The target is a bacterial UspA domain protein: MFDVIVWATDGSANADLALDYVRKLAESGRSRVVVVHVKEIIVGRGAGPVHLDEDELQQKIQGQVNDLKSAGIDASLRAHPAPAGHAAHITADSAREEGADLIVVGTRGLGPIAGLLLGSVTQRLLQVAPCPVLAVPAS

The starting design is a 67-residue minibinder: MVLTKAQFRARFGIGIDPDNPKPMLLELLKREPDSTIVFFAQNYDNPSDTAILYFNLKTGEFKEEKQ

Structure prediction before any mutation:
Amino acid sequence: MFDVIVWATDGSANADLALDYVRKLAESGRSRVVVVHVKEIIVGRGAGPVHLDEDELQQKIQGQVNDLKSAGIDASLRAHPAPAGHAAHITADSAREEGADLIVVGTRGLGPIAGLLLGSVTQRLLQVAPCPVLAVPAS
Amino acid sequence: MVLTKAQFRARFGIGIDPDNPKPMLLELLKREPDSTIVFFAQNYDNPSDTAILYFNLKTGEFKEEKQ
Repeated sequence: MFDVIVWATDGSANADLALDYVRKLAESGRSRVVVVHVKEIIVGRGAGPVHLDEDELQQKIQGQVNDLKSAGIDASLRAHPAPAGHAAHITADSAREEGADLIVVGTRGLGPIAGLLLGSVTQRLLQVAPCPVLAVPAS
Repeated sequence: MVLTKAQFRARFGIGIDPDNPKPMLLELLKREPDSTIVFFAQNYDNPSDTAILYFNLKTGEFKEEKQ
């Protein structure tokens, strides 16, 4: 069904919950998986740069990409440094460039039937994504 | 109502207008035993445009629940 799947991950536990479904969908469709990670860089006036612990996140995410490859999936990682607030557009641009049929993200929780608690990045992503966005709830 | 790949892409606007995409949200509702995933699909700009989809991991097919 899907030829190219983008998995957008910030390295959080919520994003990790989506990985099993990404793997299952890609195995079913023999899909290529593009893992997109936006490395947010925050530089503020009157305060020094705020550095996220990105080295550990990158190692973790690379390990997840390697796990997909070990499962026989054509998987690659796109890591993009960016100012805060750009994650949705970078994810959407990556999906457009790769010809993605699906973007997969994790969410914070469940609402009534379809009342997911969408983060601000996911809400922006829905405005600009070139394909459907699959939200995997924390459960 | 089993959807072909072409019918799925048309239903969800994939590849119709990349400069003005249809903002479809798919929410994972549950995983059934026997390799079926249930999705709730909603047009984010038109919340009344919804569907329940059954995806069979073994066949790679979507089945839309008739409303």

The binder's first strand pairs with the target's backbone at Val133 and Ala135. Around that seam, the target offers Pro132 and Leu134, a helix bearing Tyr21, Lys24, Leu25 and Ser28, the N-terminal Met1 and Phe2, and a patch near Leu126. All structures and outcomes here are computed predictions, untested by experiment.

## Variant 1

Q: Binder Phe55 rests against target Met1, Leu25 and Ser28. Does p.Phe55Asn hurt or help predicted binding?

A: It hurts badly, and we stay with the starting sequence. The variant cannot be placed reliably on the target, probably because a small polar amide cannot replace the ring's packing.

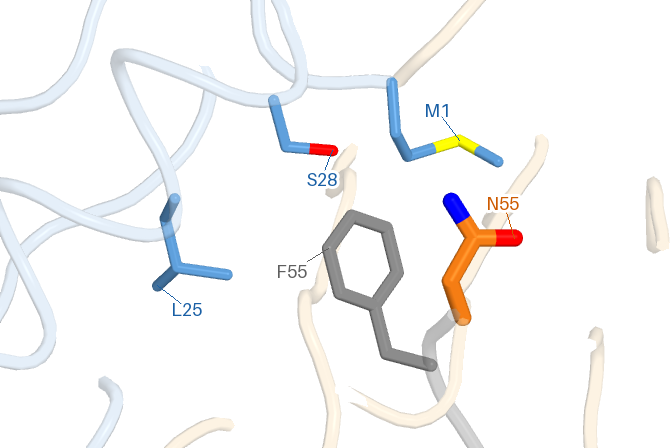
The mutation p.Phe55Asn overlaid on the parent pose, with the old side chain gray, the new one orange, and target Met1, Leu25 and Ser28 blue. The close-ups each come from a single predicted structure, whose polar contacts are dashed; the text counts only contacts that most of the models share.

## Variant 2

Q: Binder Pro23 grazes target Leu126, while binder Leu28 and Phe39 meet target Tyr21 and Leu134, respectively. With p.Pro23Tyr, p.Leu28Ser and p.Phe39Ala, is modelled binding tighter?

A: No, it is far weaker, and the parent sequence stands. No convincing complex emerges. Shrinking two hydrophobic side chains is a plausible cause, though no mutation is isolated.

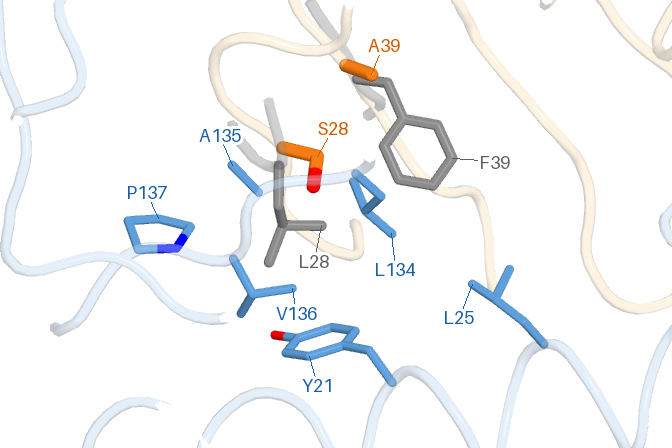
The mutations p.Leu28Ser and p.Phe39Ala overlaid on the parent pose, near target Tyr21 and Leu134.

## Variant 3

Q: Binder Arg31 lies against target Tyr21. What is your call on p.Arg31Glu: keep, cut or indifferent?

A: Keep; predicted binding improves, making this the parent sequence. Glu31 forms a salt bridge with target Lys24, and binder Pro23 settles against target Leu126. An acid likely suits the neighboring lysine better than another positive charge does.

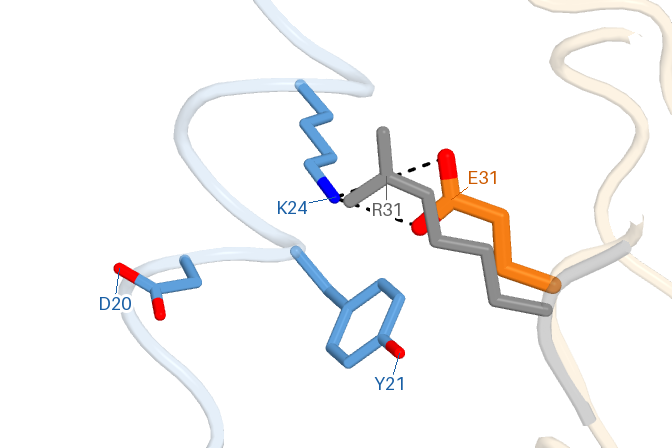
The mutation p.Arg31Glu beside target Asp20, Tyr21 and Lys24.

## Variant 4

Q: In this parent, binder Phe55 touches target Leu25. Would p.Phe55Tyr be a predicted gain or loss?

A: Neither one, so the parent stays. Tyr55 touches target Met1 and Leu25 and hydrogen-bonds to Ser28. The shared aromatic ring seems to matter more than the added hydroxyl.

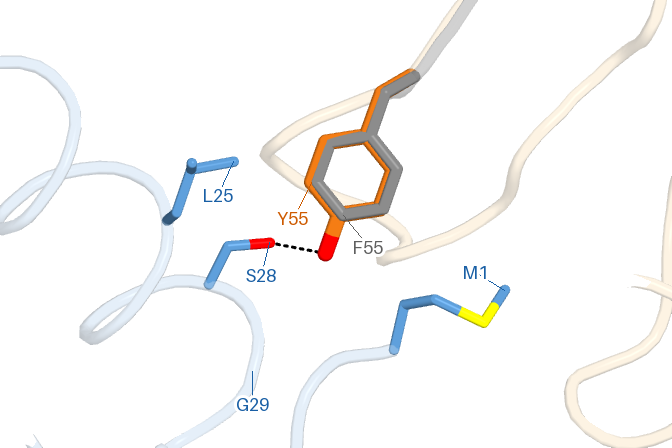
The mutation p.Phe55Tyr among target Met1, Leu25 and Ser28.

## Variant 5

Q: Binder Leu25 contacts target Leu116 and Leu126; binder Leu28, target Tyr21 and Ala135; and binder Leu57, target Lys24, Leu25 and Ser28. Do p.Leu25Phe, p.Leu28Phe and p.Leu57Phe make the modelled binder less sticky?

A: No, it is predicted to be about equally sticky, and the leucines stay. Phe25 trades target Leu116 for Leu118 and Ala135, and Phe28 adds target Val136 and Pro137, but Phe57 retains only target Lys24. Gains and losses may cancel.

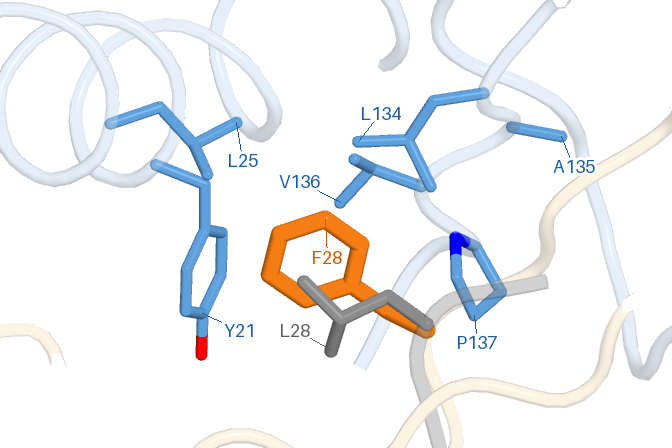
The mutation p.Leu28Phe near target Tyr21, Val136 and Pro137.

## Variant 6

Q: Binder Phe12, in the helix, has no lasting contact with the target. Briefly: p.Phe12Leu and predicted binding?

A: It improves, and Leu12 joins the parent sequence. The leucine nestles against target Phe2 and Pro132, and binder Ile14 also reaches Phe2. A smaller, branched side chain may fit this hydrophobic corner more easily than a rigid ring.

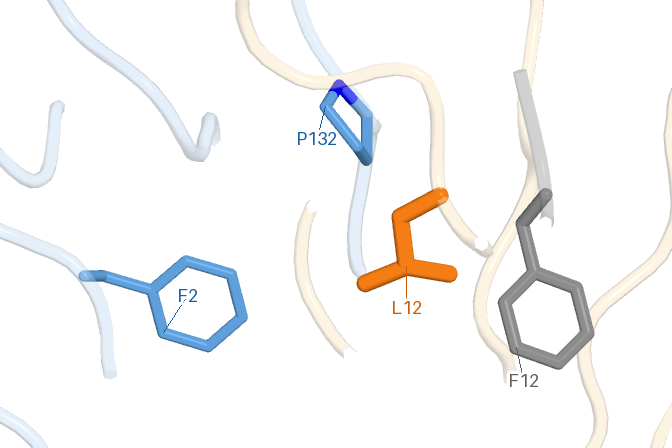
The mutation p.Phe12Leu beside target Phe2 and Pro132.

## Variant 7

Q: Binder Phe62, on the fourth strand, leans on target Met1. Does p.Phe62Asp hurt or help?

A: It greatly hurts predicted binding, so Phe62 stays. The variant finds no dependable position on the target. A carboxylate is costly to remove from water and is presumably a poor partner for methionine's oily side chain.

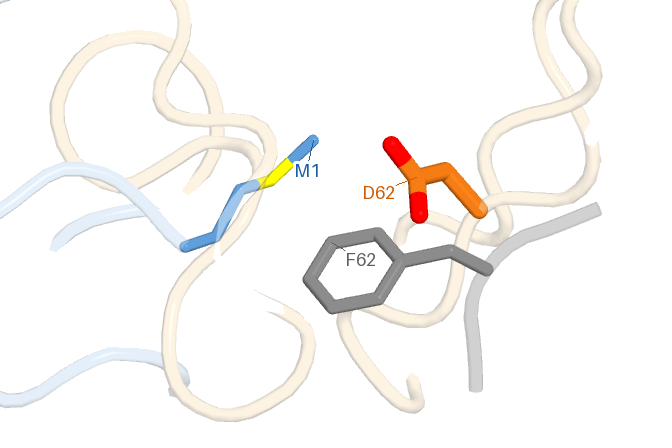
The mutation p.Phe62Asp overlaid on the parent pose, beside target Met1.

## Variant 8

Q: Binder Leu29 makes no consistent target contact, while binder Glu31 hydrogen-bonds to target Tyr21 and pairs with Lys24. Is the variant with p.Leu29Phe and p.Glu31Arg expected to bind more tightly?

A: No; predicted binding is weaker, and both are dropped. Phe29 is no more engaged, Arg31 brings positive charge close to target Lys24, and binder Leu28 loses its backbone bond to target Ala135. Repulsion is the likely problem, consistent with variant 3, though Phe29 may contribute.

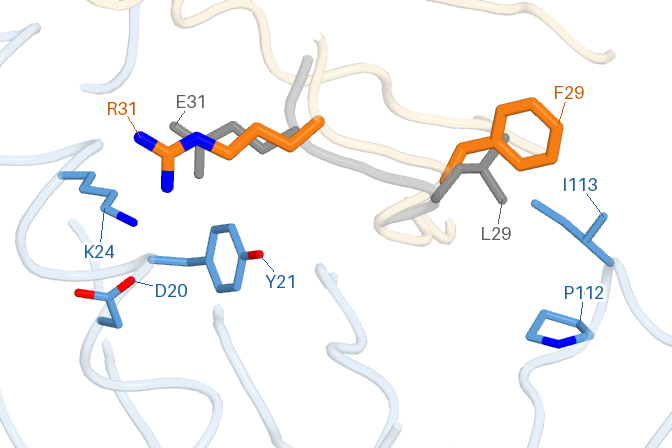
The mutations p.Glu31Arg and p.Leu29Phe with target Tyr21, Lys24, Pro112 and Ile113.

## Variant 9

Q: Binder Ile37, Phe40 and Phe62 touch target Tyr21, Ile113 and Met1, respectively. Your call on p.Ile37Lys, p.Phe40Tyr and p.Phe62Ala: keep, cut or indifferent?

A: Cut; predicted binding worsens sharply, with no trustworthy bound arrangement. Putting charge at one hydrophobic contact and stripping the ring from another could each be responsible, and the new hydroxyl cannot be cleared either.

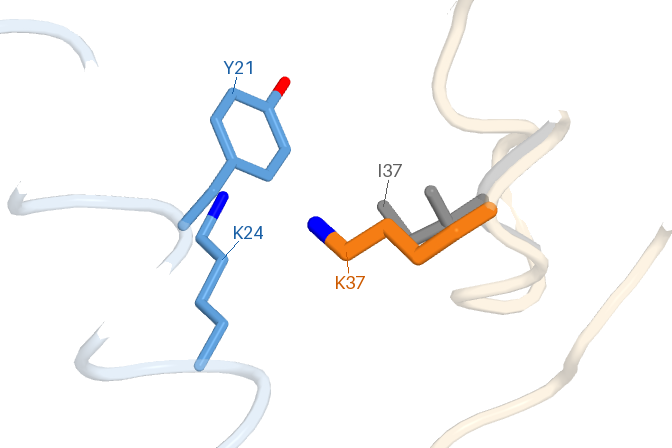
The mutation p.Ile37Lys overlaid on the parent pose, near target Tyr21 and Lys24.

## Variant 10

Q: Binder Glu27 touches target Pro112, and binder Ile37 touches target Tyr21. Would p.Glu27Leu with p.Ile37Leu be a gain or a loss?

A: A predicted gain, and both enter the parent sequence. Leu27 lies on target Ala135 and Pro137, while Leu37 keeps target Tyr21 and adds Leu25. Together, their hydrophobic packing apparently outweighs the loss of binder Glu31's hydrogen bond to target Tyr21.

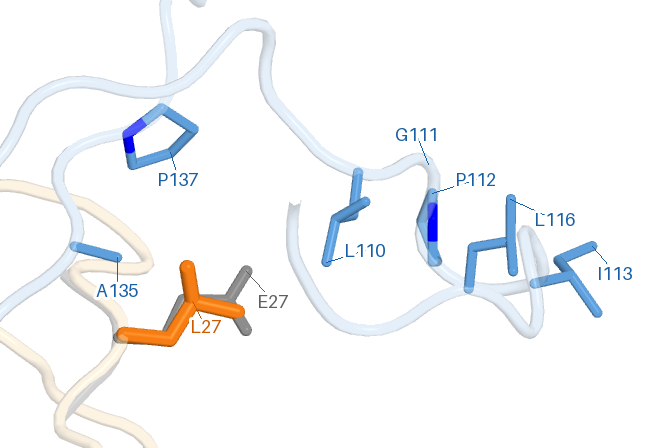
The mutation p.Glu27Leu near target Pro112, Ala135 and Pro137.

## Variant 11

Q: Binder Leu26 makes backbone bonds to target Val133 and Ala135 and covers Leu134; binder Glu31 meets target Tyr21 and Lys24. Do p.Leu26Asp and p.Glu31Asp make the modelled binder less sticky?

A: Yes, far less sticky by prediction, so neither is kept. Both aspartates retain those contacts, although binder Lys5 loses its salt bridge to target Asp3. The contacts hardly explain so large a drop; burying a charge at binder position 26 might.

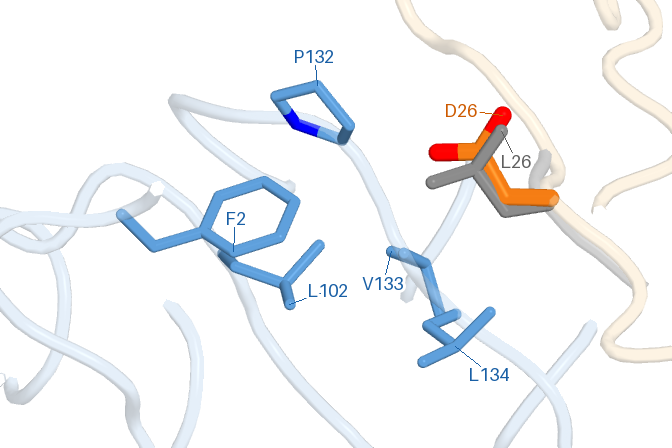
The mutation p.Leu26Asp among target Phe2, Leu102, Val133 and Leu134.

## Variant 12

Q: Binder Pro23 only brushes target Leu126, binder Phe55 meets target Met1, Leu25 and Ser28, and binder Phe62 shares that Met1. Briefly: p.Pro23Arg, p.Phe55Tyr and p.Phe62Leu, and predicted binding?

A: It improves, and all three are carried forward. Arg23 hydrogen-bonds to the backbone of target Gln127, a residue that binder Tyr44 now also engages. Tyr55 hydrogen-bonds to target Ser28, and Leu62 holds on to target Met1. Since p.Phe55Tyr alone is neutral in variant 4, the Gln127 contacts are an attractive explanation, but the credit belongs to the group.

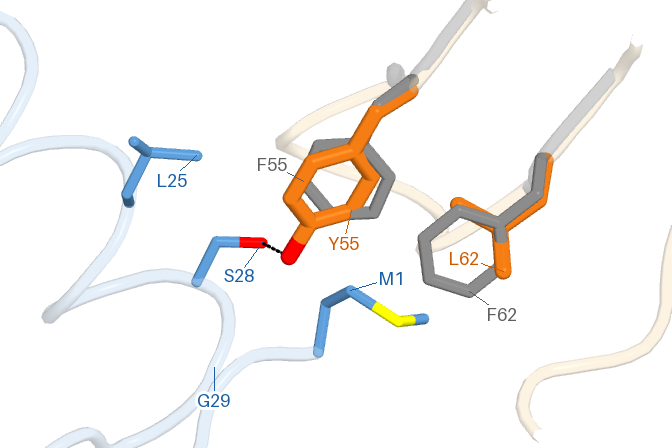
The mutations p.Phe55Tyr and p.Phe62Leu around target Met1, Leu25 and Ser28.

## Variant 13

Q: Binder Phe8 presses against target Met1. Does p.Phe8Lys hurt or help?

A: It hurts predicted binding, and Phe8 stays. Lys8 still reaches target Met1, while binder Lys5 loses that contact and binder Leu12 gains it. A flexible, charged chain probably shelters the methionine less well than a ring.

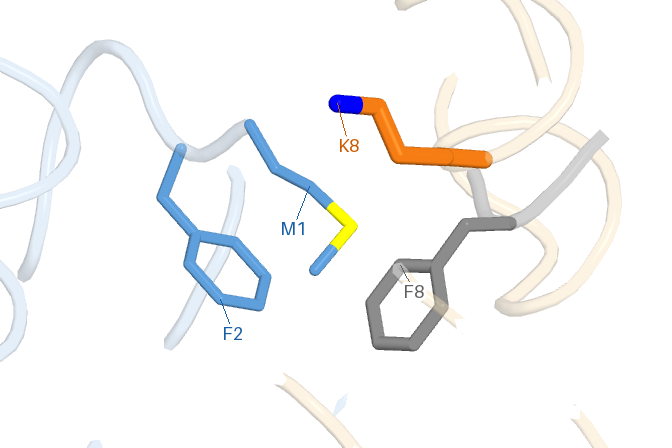
The mutation p.Phe8Lys beside target Met1 and Phe2.

## Variant 14

Q: Binder Tyr55 touches target Met1 and Leu25 and hydrogen-bonds to Ser28. Does p.Tyr55Phe tighten modelled binding?

A: No, it is essentially unchanged, and the parent keeps Tyr55. Phe55 contacts all three target residues without the hydrogen bond, again suggesting that the hydroxyl is optional.

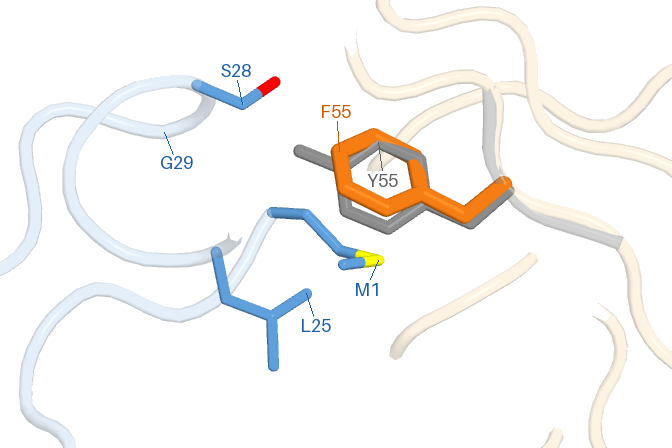
The mutation p.Tyr55Phe among target Met1, Leu25 and Ser28.

## Variant 15

Q: Binder Phe8 meets target Met1; binder Pro21, target Pro130; and binder Leu27, target Ala135 and Pro137. Your call on p.Phe8Val, p.Pro21Leu and p.Leu27Phe: keep, cut or indifferent?

A: Cut; predicted binding worsens. Val8 and Leu21 keep their partners, but Phe27 loses target Pro137. A poorer fit there, thinner cover for target Met1 or a looser binder loop could each contribute.

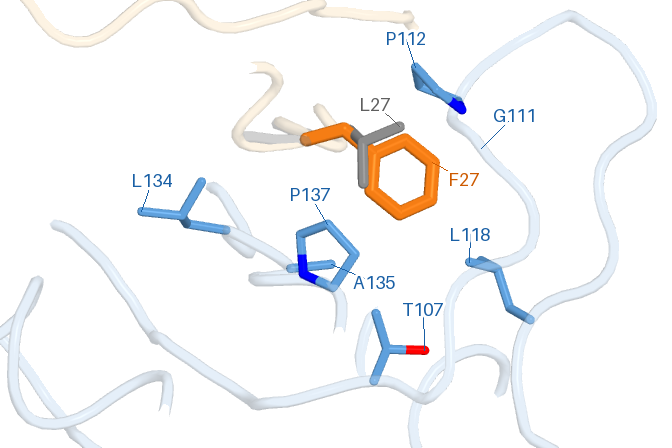
The mutation p.Leu27Phe near target Pro112, Ala135 and Pro137.

## Variant 16

Q: Binder Arg9 forms a salt bridge with target Asp101 and hydrogen-bonds to the Met1 backbone. Binder Leu26 pairs with the target strand and covers its Leu134. Would p.Arg9Asp with p.Leu26Phe be a gain or a loss?

A: A large predicted loss, so the parent stands. Asp9 has no stable target contact, and binder Leu12 and Ile14 let go of target Phe2. Phe26 keeps the strand pairing and adds target Leu102 and Pro132. An acid facing target Asp101 may be repelled, or the larger ring may crowd its neighbors.

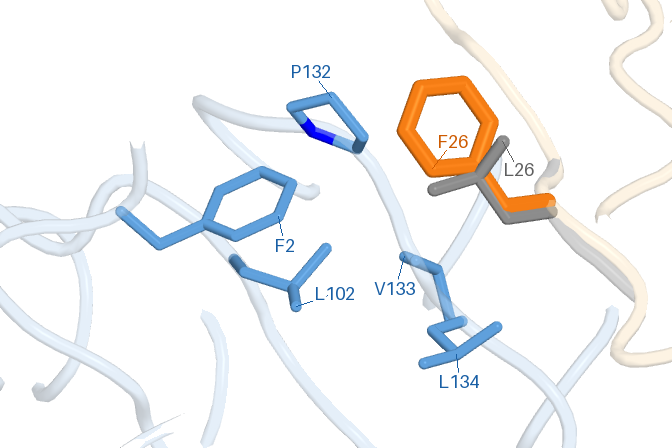
The mutation p.Leu26Phe among target Phe2, Leu102, Pro132 and Leu134.

## Variant 17

Q: Binder Leu12, Met24 and Phe39 sit against target Phe2, Pro132 and Leu134, respectively. Do p.Leu12Phe, p.Met24Tyr and p.Phe39Met make the modelled binder less sticky?

A: Yes, it is predicted to be less sticky, and none is kept. Phe12 shifts from target Phe2 to Pro132. Tyr24 loses target Pro132 but keeps its backbone bond to Val133, and Met39 still touches target Leu134. Variant 6 makes Phe12 a suspect, without excusing the others.

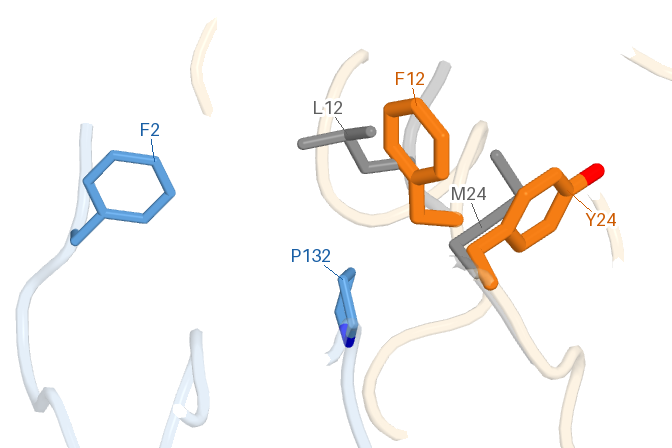
The mutations p.Met24Tyr and p.Leu12Phe beside target Phe2 and Pro132.

## What the target wants

The best design is variant 12, predicted to bind far better than the start. It carries p.Phe12Leu, p.Pro23Arg, p.Glu27Leu, p.Arg31Glu, p.Ile37Leu, p.Phe55Tyr and p.Phe62Leu.

Its sequence is: MVLTKAQFRARLGIGIDPDNPKRMLLLLLKEEPDSTLVFFAQNYDNPSDTAILYYNLKTGELKEEKQ

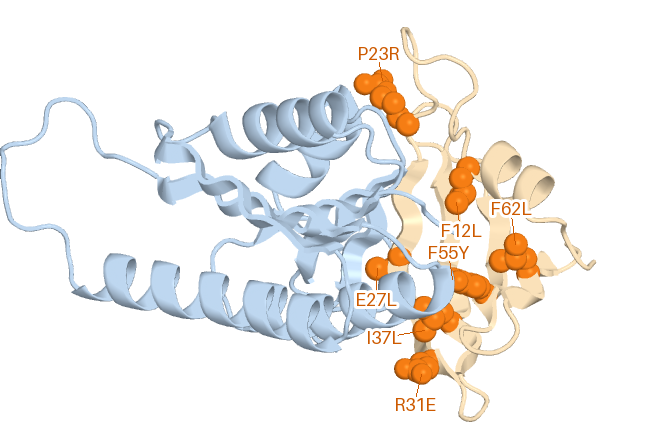
The final complex, with the target pale blue, the binder pale orange, and side chains that differ from the start as orange spheres.

The predictions favor a binder strand whose positions 24, 26 and 28 pair with the backbone of target Val133 and Ala135 and carry hydrophobic side chains. Binder Leu27, Leu37 and Phe39 extend that surface, though the evidence for all these positions comes from combined mutations.

Around target Met1 and Phe2, they favor a nonpolar cover from the binder: phenylalanine at 8, leucine at 12, phenylalanine or tyrosine at 55, and leucine or phenylalanine at 62. At the rim, they favor binder Glu31 opposite target Lys24 and, less certainly, binder Arg9 and Arg23 facing target Asp101 and Gln127.

They argue against lysine at binder position 8, asparagine at 55, aspartate at 62 and arginine at 31. Combined mutations also caution against charge at 26 or 37, an acid at 9, and small side chains at 28 and 39.